Editing a nanobody against a bacterial DUF3144 protein

The target is a bacterial protein containing a DUF3144 domain, and the sequence used here may cover just that domain. The binding site is largely helical, with a loop at the start of the chain. The binder is a nanobody of 122 residues.

Target sequence: MSKNIDMDTLYKTADKFIDLANILAQEDKSGTVGSAFRFAAARYSAFELSLSNRDLAKEKEELKEELLKDYALMLDENLDVYIRHLREKAQQEKSQSKLKVFS

Starting nanobody: QVQLQESGGGLVQAGGSLRLSCAAAGRTSLALSMGWFRQAPGKEREFVGTMFLSRGFKYYADSVKGRFIISRDNAKNTVYLQMNSLKPEDTAVYYCAAFAPNLGNHTFEIYWGQGTQVTVSS

Here is the predicted structure of the unmutated complex.
Amino acid sequence: MSKNIDMDTLYKTADKFIDLANILAQEDKSGTVGSAFRFAAARYSAFELSLSNRDLAKEKEELKEELLKDYALMLDENLDVYIRHLREKAQQEKSQSKLKVFS
Amino acid sequence: QVQLQESGGGLVQAGGSLRLSCAAAGRTSLALSMGWFRQAPGKEREFVGTMFLSRGFKYYADSVKGRFIISRDNAKNTVYLQMNSLKPEDTAVYYCAAFAPNLGNHTFEIYWGQGTQVTVSS
Repeated sequence: MSKNIDMDTLYKTADKFIDLANILAQEDKSGTVGSAFRFAAARYSAFELSLSNRDLAKEKEELKEELLKDYALMLDENLDVYIRHLREKAQQEKSQSKLKVFS
Repeated sequence: QVQLQESGGGLVQAGGSLRLSCAAAGRTSLALSMGWFRQAPGKEREFVGTMFLSRGFKYYADSVKGRFIISRDNAKNTVYLQMNSLKPEDTAVYYCAAFAPNLGNHTFEIYWGQGTQVTVSS
């Protein structure tokens, strides 16, 4: 995650990408939209690094590890939210099933 | 789905310290991060700092880095902002915010507290 980014701006901008992905996924259920999203992130990251003062050929592995570390942190946080959601949903469905049996 | 209530604001002398609290209620388990924003009279609301709730990573605006510390108490669903070495420029209404995904479309929903006034006298 980039330093000095206003988190409100980051989330709002990320929503624009997610909105587009949602639109595209309505037309294509194959999984291509998710794969394309990840590929686009990789290409745009390489482009942004090409504008830096870094020597990409010499520093490729270091730059790659920095980006992968940042992405892993973001992915962990988001996965934990969805894990909590799925636990709550499963518990609610158990409770509804139990009530049906007794009603 | 998330209700936030700030407390701890008040009047303090320059160089002093103050601790804000943000108590969260409702479906707090869905929040990705909680943070602090502030708005001085005649200015736009600005980011102060945030904490990601799963692993506790924290990010701060440059203007408060080294002086402000975010922490939390998981047992009480409460996030704190410890403000040290306060300056008159820190005078503002401070807002707590929680950021959670909308589980229907996977964009973010932002939940705001009502705000608490912090006044730093010179």

All structures here are models, and every effect on binding is computed, not measured in an experiment. Numbering runs sequentially along each chain, without an antibody scheme.

The site spans two stretches of the target, Met1 to Asn22 and Leu73 to Glu88. The nanobody meets them with its three binding loops, CDR1, CDR2 and CDR3, and with framework residues Phe37 and Phe47. Every edit is made in the nanobody, and each design is compared with the parent sequence, meaning the best one so far.

The first design changes Leu30 to Ile in CDR1 and Asn105 to Thr in CDR3. Leu30 rests against target His85, and the backbone of Asn105 hydrogen bonds to target Asn22. The predicted effect is positive, and both edits enter the parent sequence. Ile30 only grazes target Val81 and His85, while Thr105 keeps the bond to Asn22, as a backbone contact can when the side chain changes. These contacts do not explain the gain, and neither edit can be credited alone.

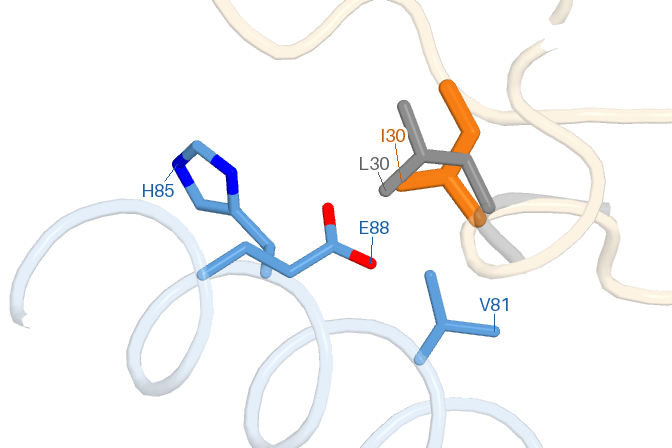
Leu30 to Ile beside target Val81, His85 and Glu88, with the old side chain gray, the new one orange and target residues blue. These views use one predicted model apiece and draw its polar contacts as dashes; some don't hold up in repeat predictions, and the text doesn't count them.

Next comes Phe108 to Ile in CDR3. The phenylalanine lies against target Tyr11, and its backbone hydrogen bonds to target Asp15. Predicted affinity rises, so the edit is carried forward. Ile108 preserves both contacts. An aromatic ring appears unnecessary here, and a smaller, branched hydrophobic side chain may fit better beside Tyr11.

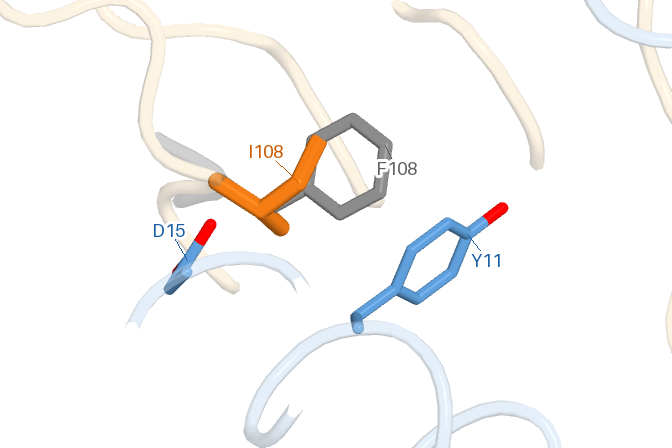
Phe108 to Ile, with target Tyr11 and Asp15.

In CDR2, Leu53 to Tyr replaces a residue that just brushes target Glu77. This design is far less likely to bind, by the model, and is set aside. Tyr53 lies against target Arg84, and binder Arg55 gains contact with target Asp76. Aromatic rings often pair well with arginine, so the contacts offer no clear reason for the loss.

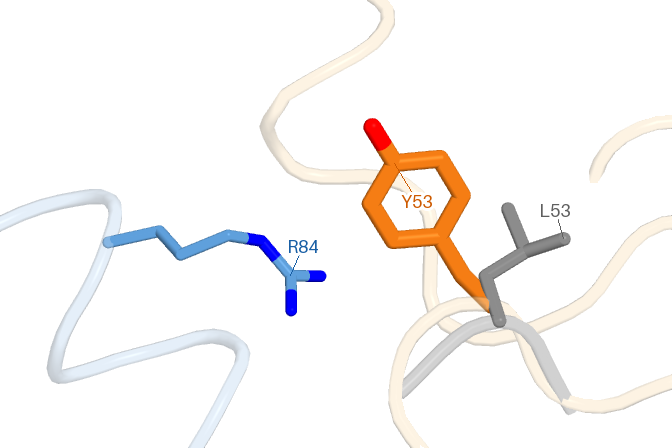
Leu53 to Tyr, with target Arg84.

The following design pairs Leu53 to Tyr with Ser33 to Asp in CDR1. In the parent sequence, Ser33 hydrogen bonds to target Tyr11 and Leu53 skims target Glu77. Predicted affinity falls sharply, and neither edit is kept. The model cannot place the nanobody reliably, so there are no new contacts to interpret. Aspartate does not rescue the tyrosine in this setting.

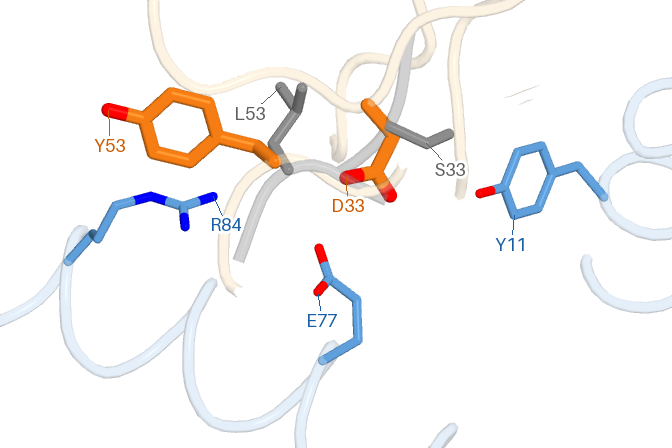
Ser33 to Asp and Leu53 to Tyr, with target Tyr11, Glu77 and Arg84.

Gly56 to Arg puts a long, charged side chain in CDR2, where the glycine has only marginal contact with target Glu77. The predicted effect is strongly negative, and the glycine stays. Arg56 finds no lasting partner, despite the acidic target residues near this loop. Glycine allows backbone angles that other residues resist, so the loop may need it to hold its shape.

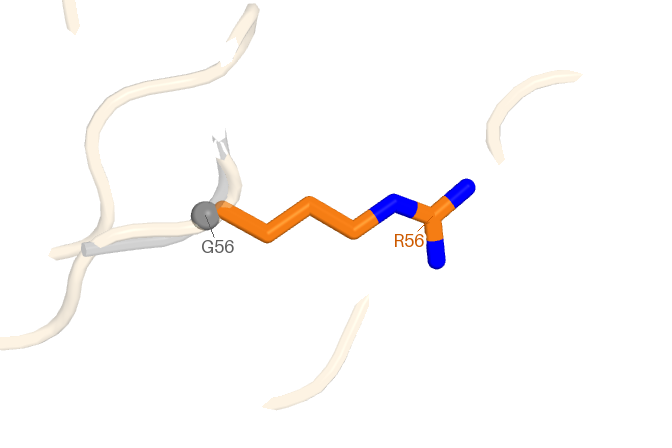
Gly56 to Arg, with no target residue near enough to be drawn.

Another design combines Gly56 to Arg with Phe52 to Ser. Phe52 sits against target Met7 and Glu77, and Gly56 is at the fringe of Glu77. By the model, binding is much less likely, and the pair is dropped. Ser52 hydrogen bonds to Glu77, Arg56 reaches target Leu73, and binder Tyr59 meets target Ile5. However, binder Ser54 loses its hold on target Asp80, and binder Arg55 loses its backbone bond to Glu77. This suggests a disturbed CDR2, and the edit at 56 is costly enough alone to account for the result.

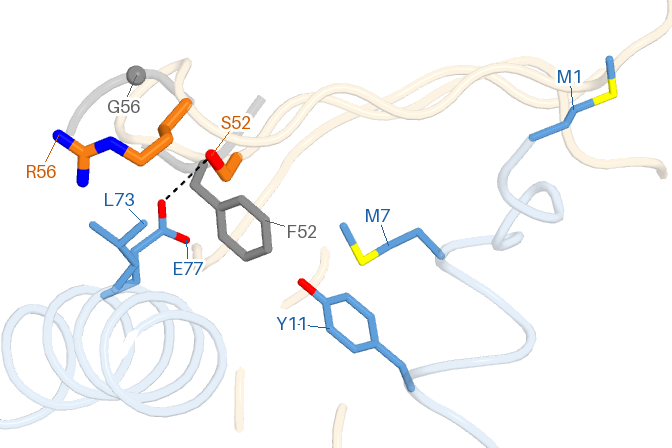
Phe52 to Ser and Gly56 to Arg, with target Met1, Met7, Tyr11, Leu73 and Glu77.

Arg27 to Tyr in CDR1 comes together with Gly56 to Asp. Arg27 forms a salt bridge with target Glu88 and a hydrogen bond with target His85, while Gly56 lightly touches target Glu77. Predicted affinity falls a long way, leaving the parent sequence unchanged. Neither new residue holds a steady contact. Tyrosine cannot supply the positive charge, and aspartate again removes the glycine's flexibility, so either edit could be responsible.

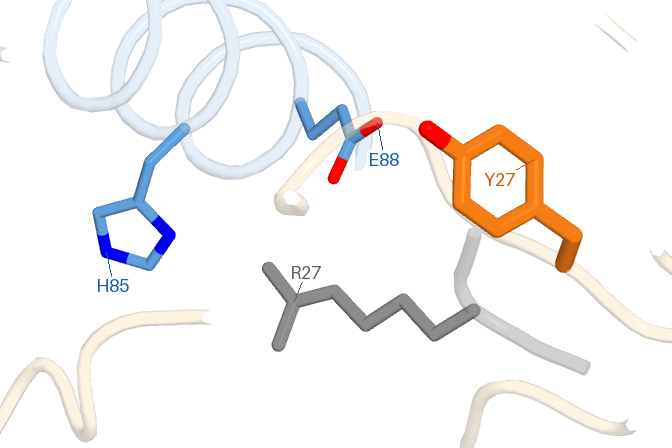
Arg27 to Tyr, with target His85 and Glu88.

The next design changes Thr50 to Asp, Arg55 to Phe, Phe99 to Leu and Pro101 to Arg. In CDR2, Thr50 contacts target Met7, while Arg55 bonds to target Glu77 through its backbone and forms a salt bridge with target Asp80. In CDR3, Phe99 lies on target Tyr11, and Pro101 on target Val81 and Tyr82. The predicted effect is heavily negative, and nothing is retained. No dependable binding arrangement emerges. Placing charges against hydrophobic surfaces while removing a salt bridge is a plausible cause.

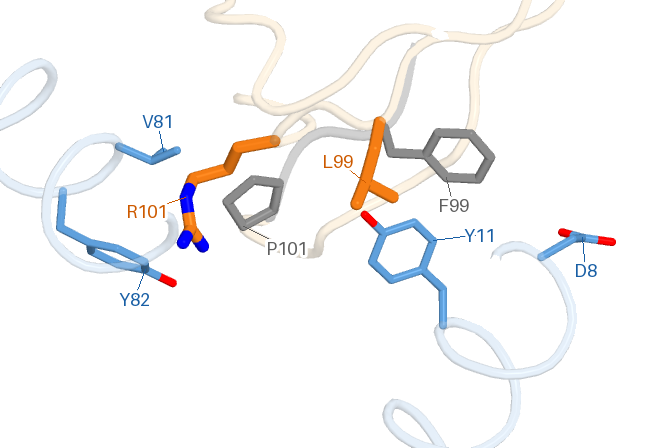
Pro101 to Arg and Phe99 to Leu, overlaid on the parent's pose, with target Asp8, Tyr11, Val81 and Tyr82.

Ser33 to Leu, Arg55 to Lys, Gly56 to Arg and His106 to Trp are then tried together. Ser33 hydrogen bonds to target Tyr11, Arg55 engages target Glu77 and Asp80, and Gly56 grazes Glu77. His106, in CDR3, lies against target Tyr82 and hydrogen bonds to it. The model makes this design far less likely to bind, and it is discarded. Its position on the target is uncertain. Because it includes the costly arginine at 56, it says little about the other edits.

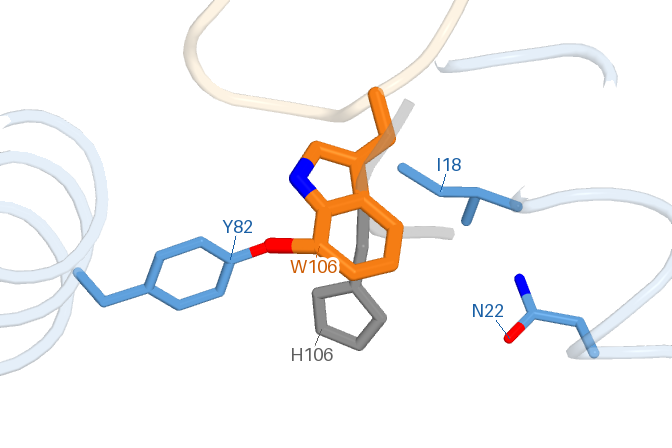
His106 to Trp, with target Ile18, Asn22 and Tyr82.

Arg27 to Lys is paired with Asn102 to Tyr in CDR3. Arg27 interacts with target His85 and Glu88, whereas Asn102 hardly reaches target Tyr82. Predicted affinity falls steeply, so the parent sequence stands. Neither replacement makes a stable contact, though binder Arg55 picks up target Asp76. Lysine keeps the charge but may lack the reach and bonding geometry of arginine. The bulky tyrosine could equally be to blame.

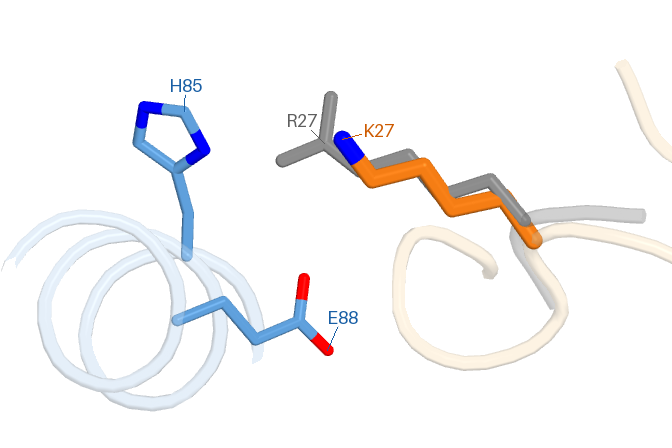
Arg27 to Lys, with target His85 and Glu88.

Another set comprises Leu53 to Ala, Pro101 to Ile, Leu103 to Val and His106 to Gly. Leu53 brushes target Glu77, Pro101 covers target Val81 and Tyr82, Leu103 covers Tyr82 and target His85, and His106 hydrogen bonds to Tyr82. The predicted effect is about neutral, and the set is not adopted. Ile101 and Val103 keep the same partners, and Val103 adds a backbone bond to Tyr82. Ala53 and Gly106 make only faint contact, while binder Ser54 gains a hydrogen bond to target Arg84 and binder Arg55 meets target Asp76. The Tyr82 patch seems to accept different aliphatic side chains, although gains may be masking losses.

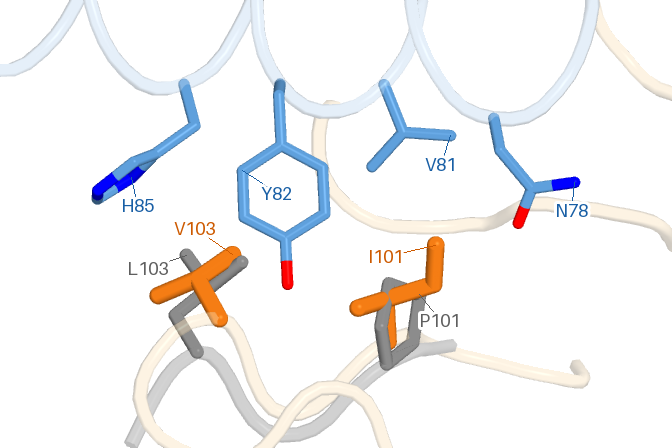
Leu103 to Val and Pro101 to Ile, with target Asn78, Val81, Tyr82 and His85.

The next edits are Ala31 to Tyr, Ser54 to Tyr, Phe57 to Met and Phe99 to Tyr. The backbone of Ala31 bonds to target Arg84, and Ser54 hydrogen bonds to target Glu77 and Asp80. Phe57 leans on target Leu73, and Phe99 on target Tyr11. The predicted effect is strongly negative, and none is kept. Tyr99 adds a hydrogen bond to target Asp8, but Tyr31 loses the backbone bond, Tyr54 trades its acidic partners for contact with Arg84, and Met57 only skims the surface. Large rings may not fit where small residues let the backbone approach closely.

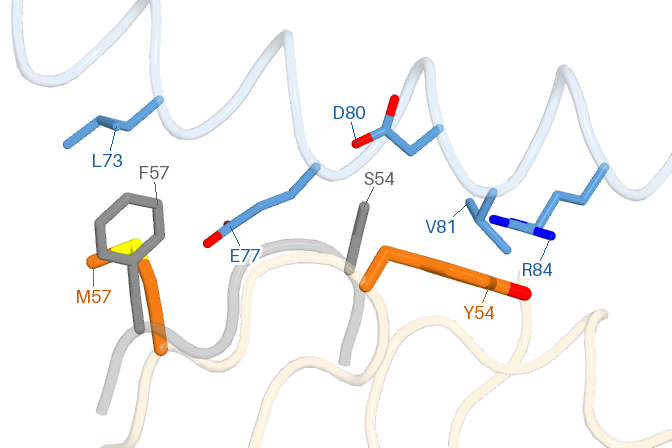
Ser54 to Tyr and Phe57 to Met, with target Leu73, Glu77, Asp80, Val81 and Arg84.

Ile30 to Leu, a reversion, is joined by Ala31 to Ile, Leu103 to Val and His106 to Gly. Ile30 grazes target Val81, Ala31 bonds to target Arg84, Leu103 rests on target Tyr82 and His85, and His106 bonds to Tyr82. Predicted affinity holds roughly level, and the parent sequence remains. Leu30 regains His85, Ile31 and Val103 keep their predecessors' contacts, and Gly106 gives up the hydrogen bond. Binder Arg55 gains target Asp76, while binder Arg27 loses both His85 and target Glu88. That salt bridge may therefore be dispensable in some settings.

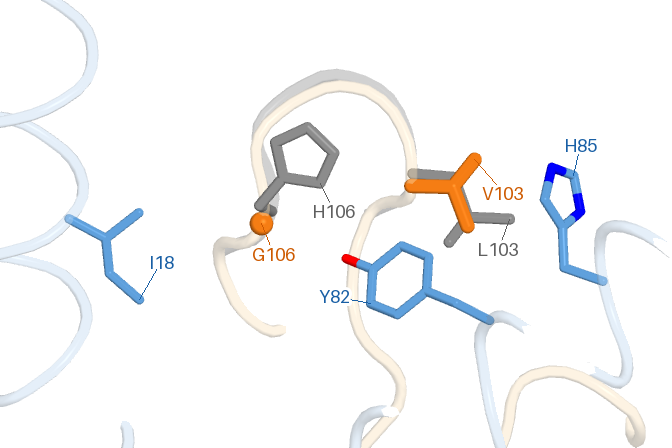
Leu103 to Val and His106 to Gly, with target Ile18, Tyr82 and His85.

Phe57 to Leu is tested alone, at the CDR2 position that contacts target Leu73. By the model, binding is about as likely as before, and the edit is not taken up at this step. Leu57 still meets Leu73, and binder Arg55 adds target Asp76. This hydrophobic contact apparently needs no ring.

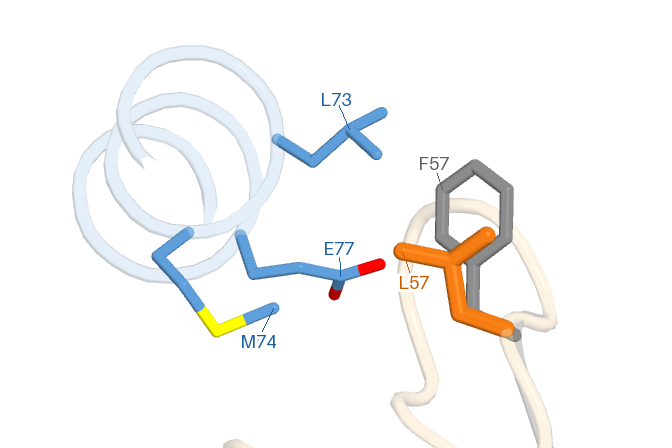
Phe57 to Leu, with target Leu73, Met74 and Glu77.

Thr50 to Ile and His106 to Leu replace polar residues that touch target Met7 and Tyr82, respectively. Predicted affinity falls, and both edits are left behind. Ile50 contacts target Tyr11 as well as Met7, while Leu106 loses the hydrogen bond and sits loosely among target Asp15, Ile18, Asn22 and Tyr82. Designs with glycine at 106 lose that bond without a net cost, so a poor fit of either new side chain may matter more.

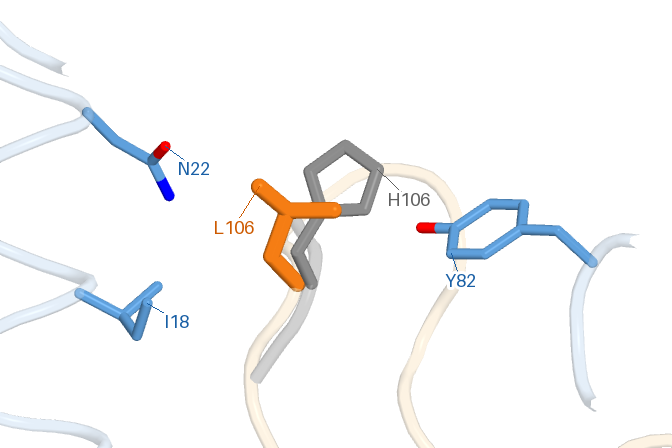
His106 to Leu, with target Ile18, Asn22 and Tyr82.

A further design brings together Ser33 to Asp, Leu53 to Tyr, Phe57 to Leu and Pro101 to Val. Ser33 bonds to target Tyr11, Leu53 brushes target Glu77, Phe57 contacts target Leu73, and Pro101 covers target Val81 and Tyr82. The design is more likely to bind, by the model, and becomes the parent sequence. Asp33 both hydrogen bonds to Tyr11 and presses against it, Tyr53 lies along target Arg84, and Leu57 and Val101 keep the existing partners. Binder Arg55 gains target Asp76, and binder Phe99 gains target Asp8.

The edits at 33 and 53 fared very poorly as a pair, and the edit at 57 was neutral alone, so context matters. Replacing proline might let CDR3 settle differently and accommodate the others, but no design isolates that edit.

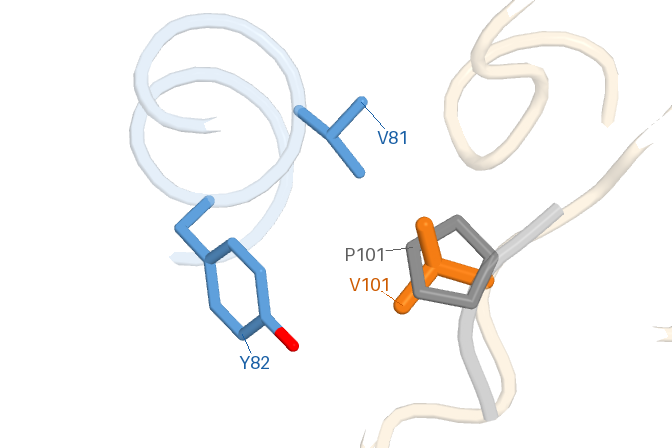
Pro101 to Val, with target Val81 and Tyr82.

The following design makes Ser54 to Asp, Tyr59 to Gly, Leu103 to Met and Thr107 to Asp. Ser54 bonds to target Glu77 and Asp80, and Tyr59 touches target Met1. Leu103 lies on target Tyr82 and His85, and Thr107 on target Asp15 and Ile18. The predicted effect is severely negative, and the edits are dropped. The model finds no reliable placement. Both new aspartates would face acidic target residues, making charge repulsion a reasonable suspect.

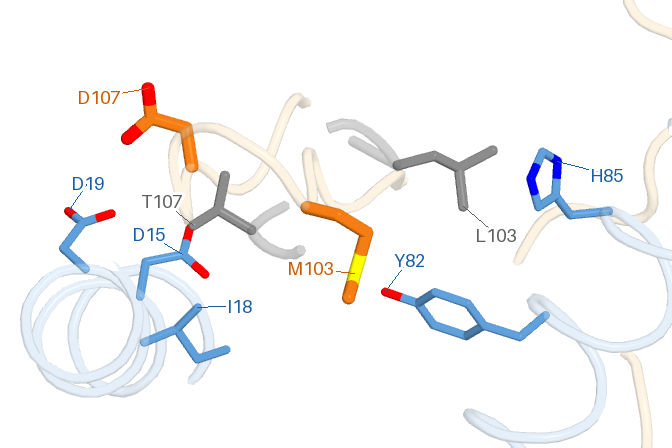
Leu103 to Met and Thr107 to Asp, overlaid on the parent's pose, with target Asp15, Ile18, Asp19, Tyr82 and His85.

Phe52 to Ser is tried by itself, removing the ring that sits against target Met7 and Glu77. Predicted affinity is essentially unchanged, and the phenylalanine is retained. Ser52 loses Met7 but hydrogen bonds to Glu77, perhaps an even trade. Although the parent sequence now differs, this supports blaming Gly56 to Arg when those edits appeared together.

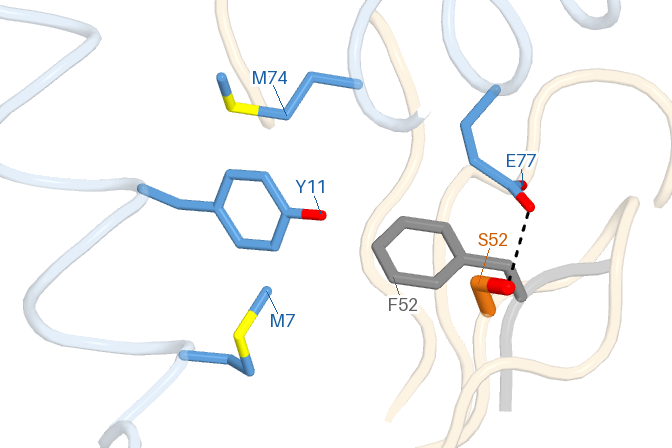
Phe52 to Ser, with target Met7, Tyr11, Met74 and Glu77.

The best design overall carries Leu30 to Ile, Ser33 to Asp, Leu53 to Tyr, Phe57 to Leu, Pro101 to Val, Asn105 to Thr and Phe108 to Ile. Its predicted binding is far better than that of the starting nanobody, and its interface is modelled with confidence.

Final nanobody: QVQLQESGGGLVQAGGSLRLSCAAAGRTSIALDMGWFRQAPGKEREFVGTMFYSRGLKYYADSVKGRFIISRDNAKNTVYLQMNSLKPEDTAVYYCAAFAVNLGTHTIEIYWGQGTQVTVSS

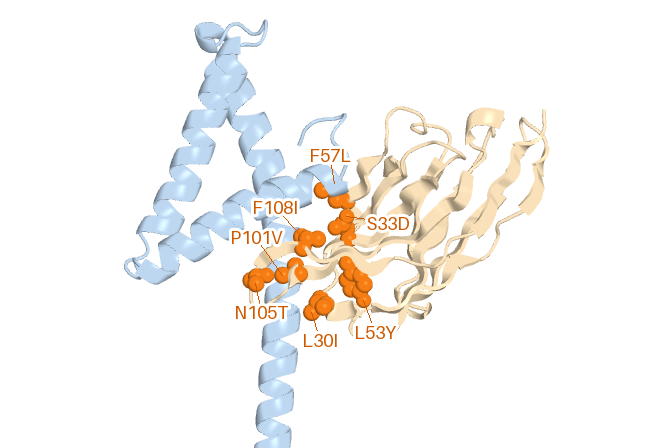
The final complex, with the target pale blue, the nanobody pale orange and side chains that differ from the start as orange spheres.

The predictions favor hydrophobic cover for target Tyr11, Val81 and Tyr82. Binder Leu32, Phe99 and Ile108 surround Tyr11, with a small hydrogen-bonding residue at 33, and isoleucine at 108 is the only gain traced to a single edit. Aliphatic residues at binder positions 101 and 103 suit the Tyr82 patch, and leucine or phenylalanine at 57 suits target Leu73. Position 52 accepts either a ring or serine.

At the acidic patch around target Glu77 and Asp80, the favored designs keep binder Ser54 and Arg55, followed by Gly56. They also keep backbone bonds to target Asp15, Asn22 and Arg84, and Arg27 facing target Glu88, although that salt bridge may not be essential. The clearest thing to avoid is replacing Gly56. On weaker evidence from combined edits, the predictions also disfavor acids facing target acids, charges against hydrophobic patches, and bulky rings at binder positions 31 and 54. Asp33 and Tyr53 are favored only in the company of Leu57 and Val101, so they are best treated as a set.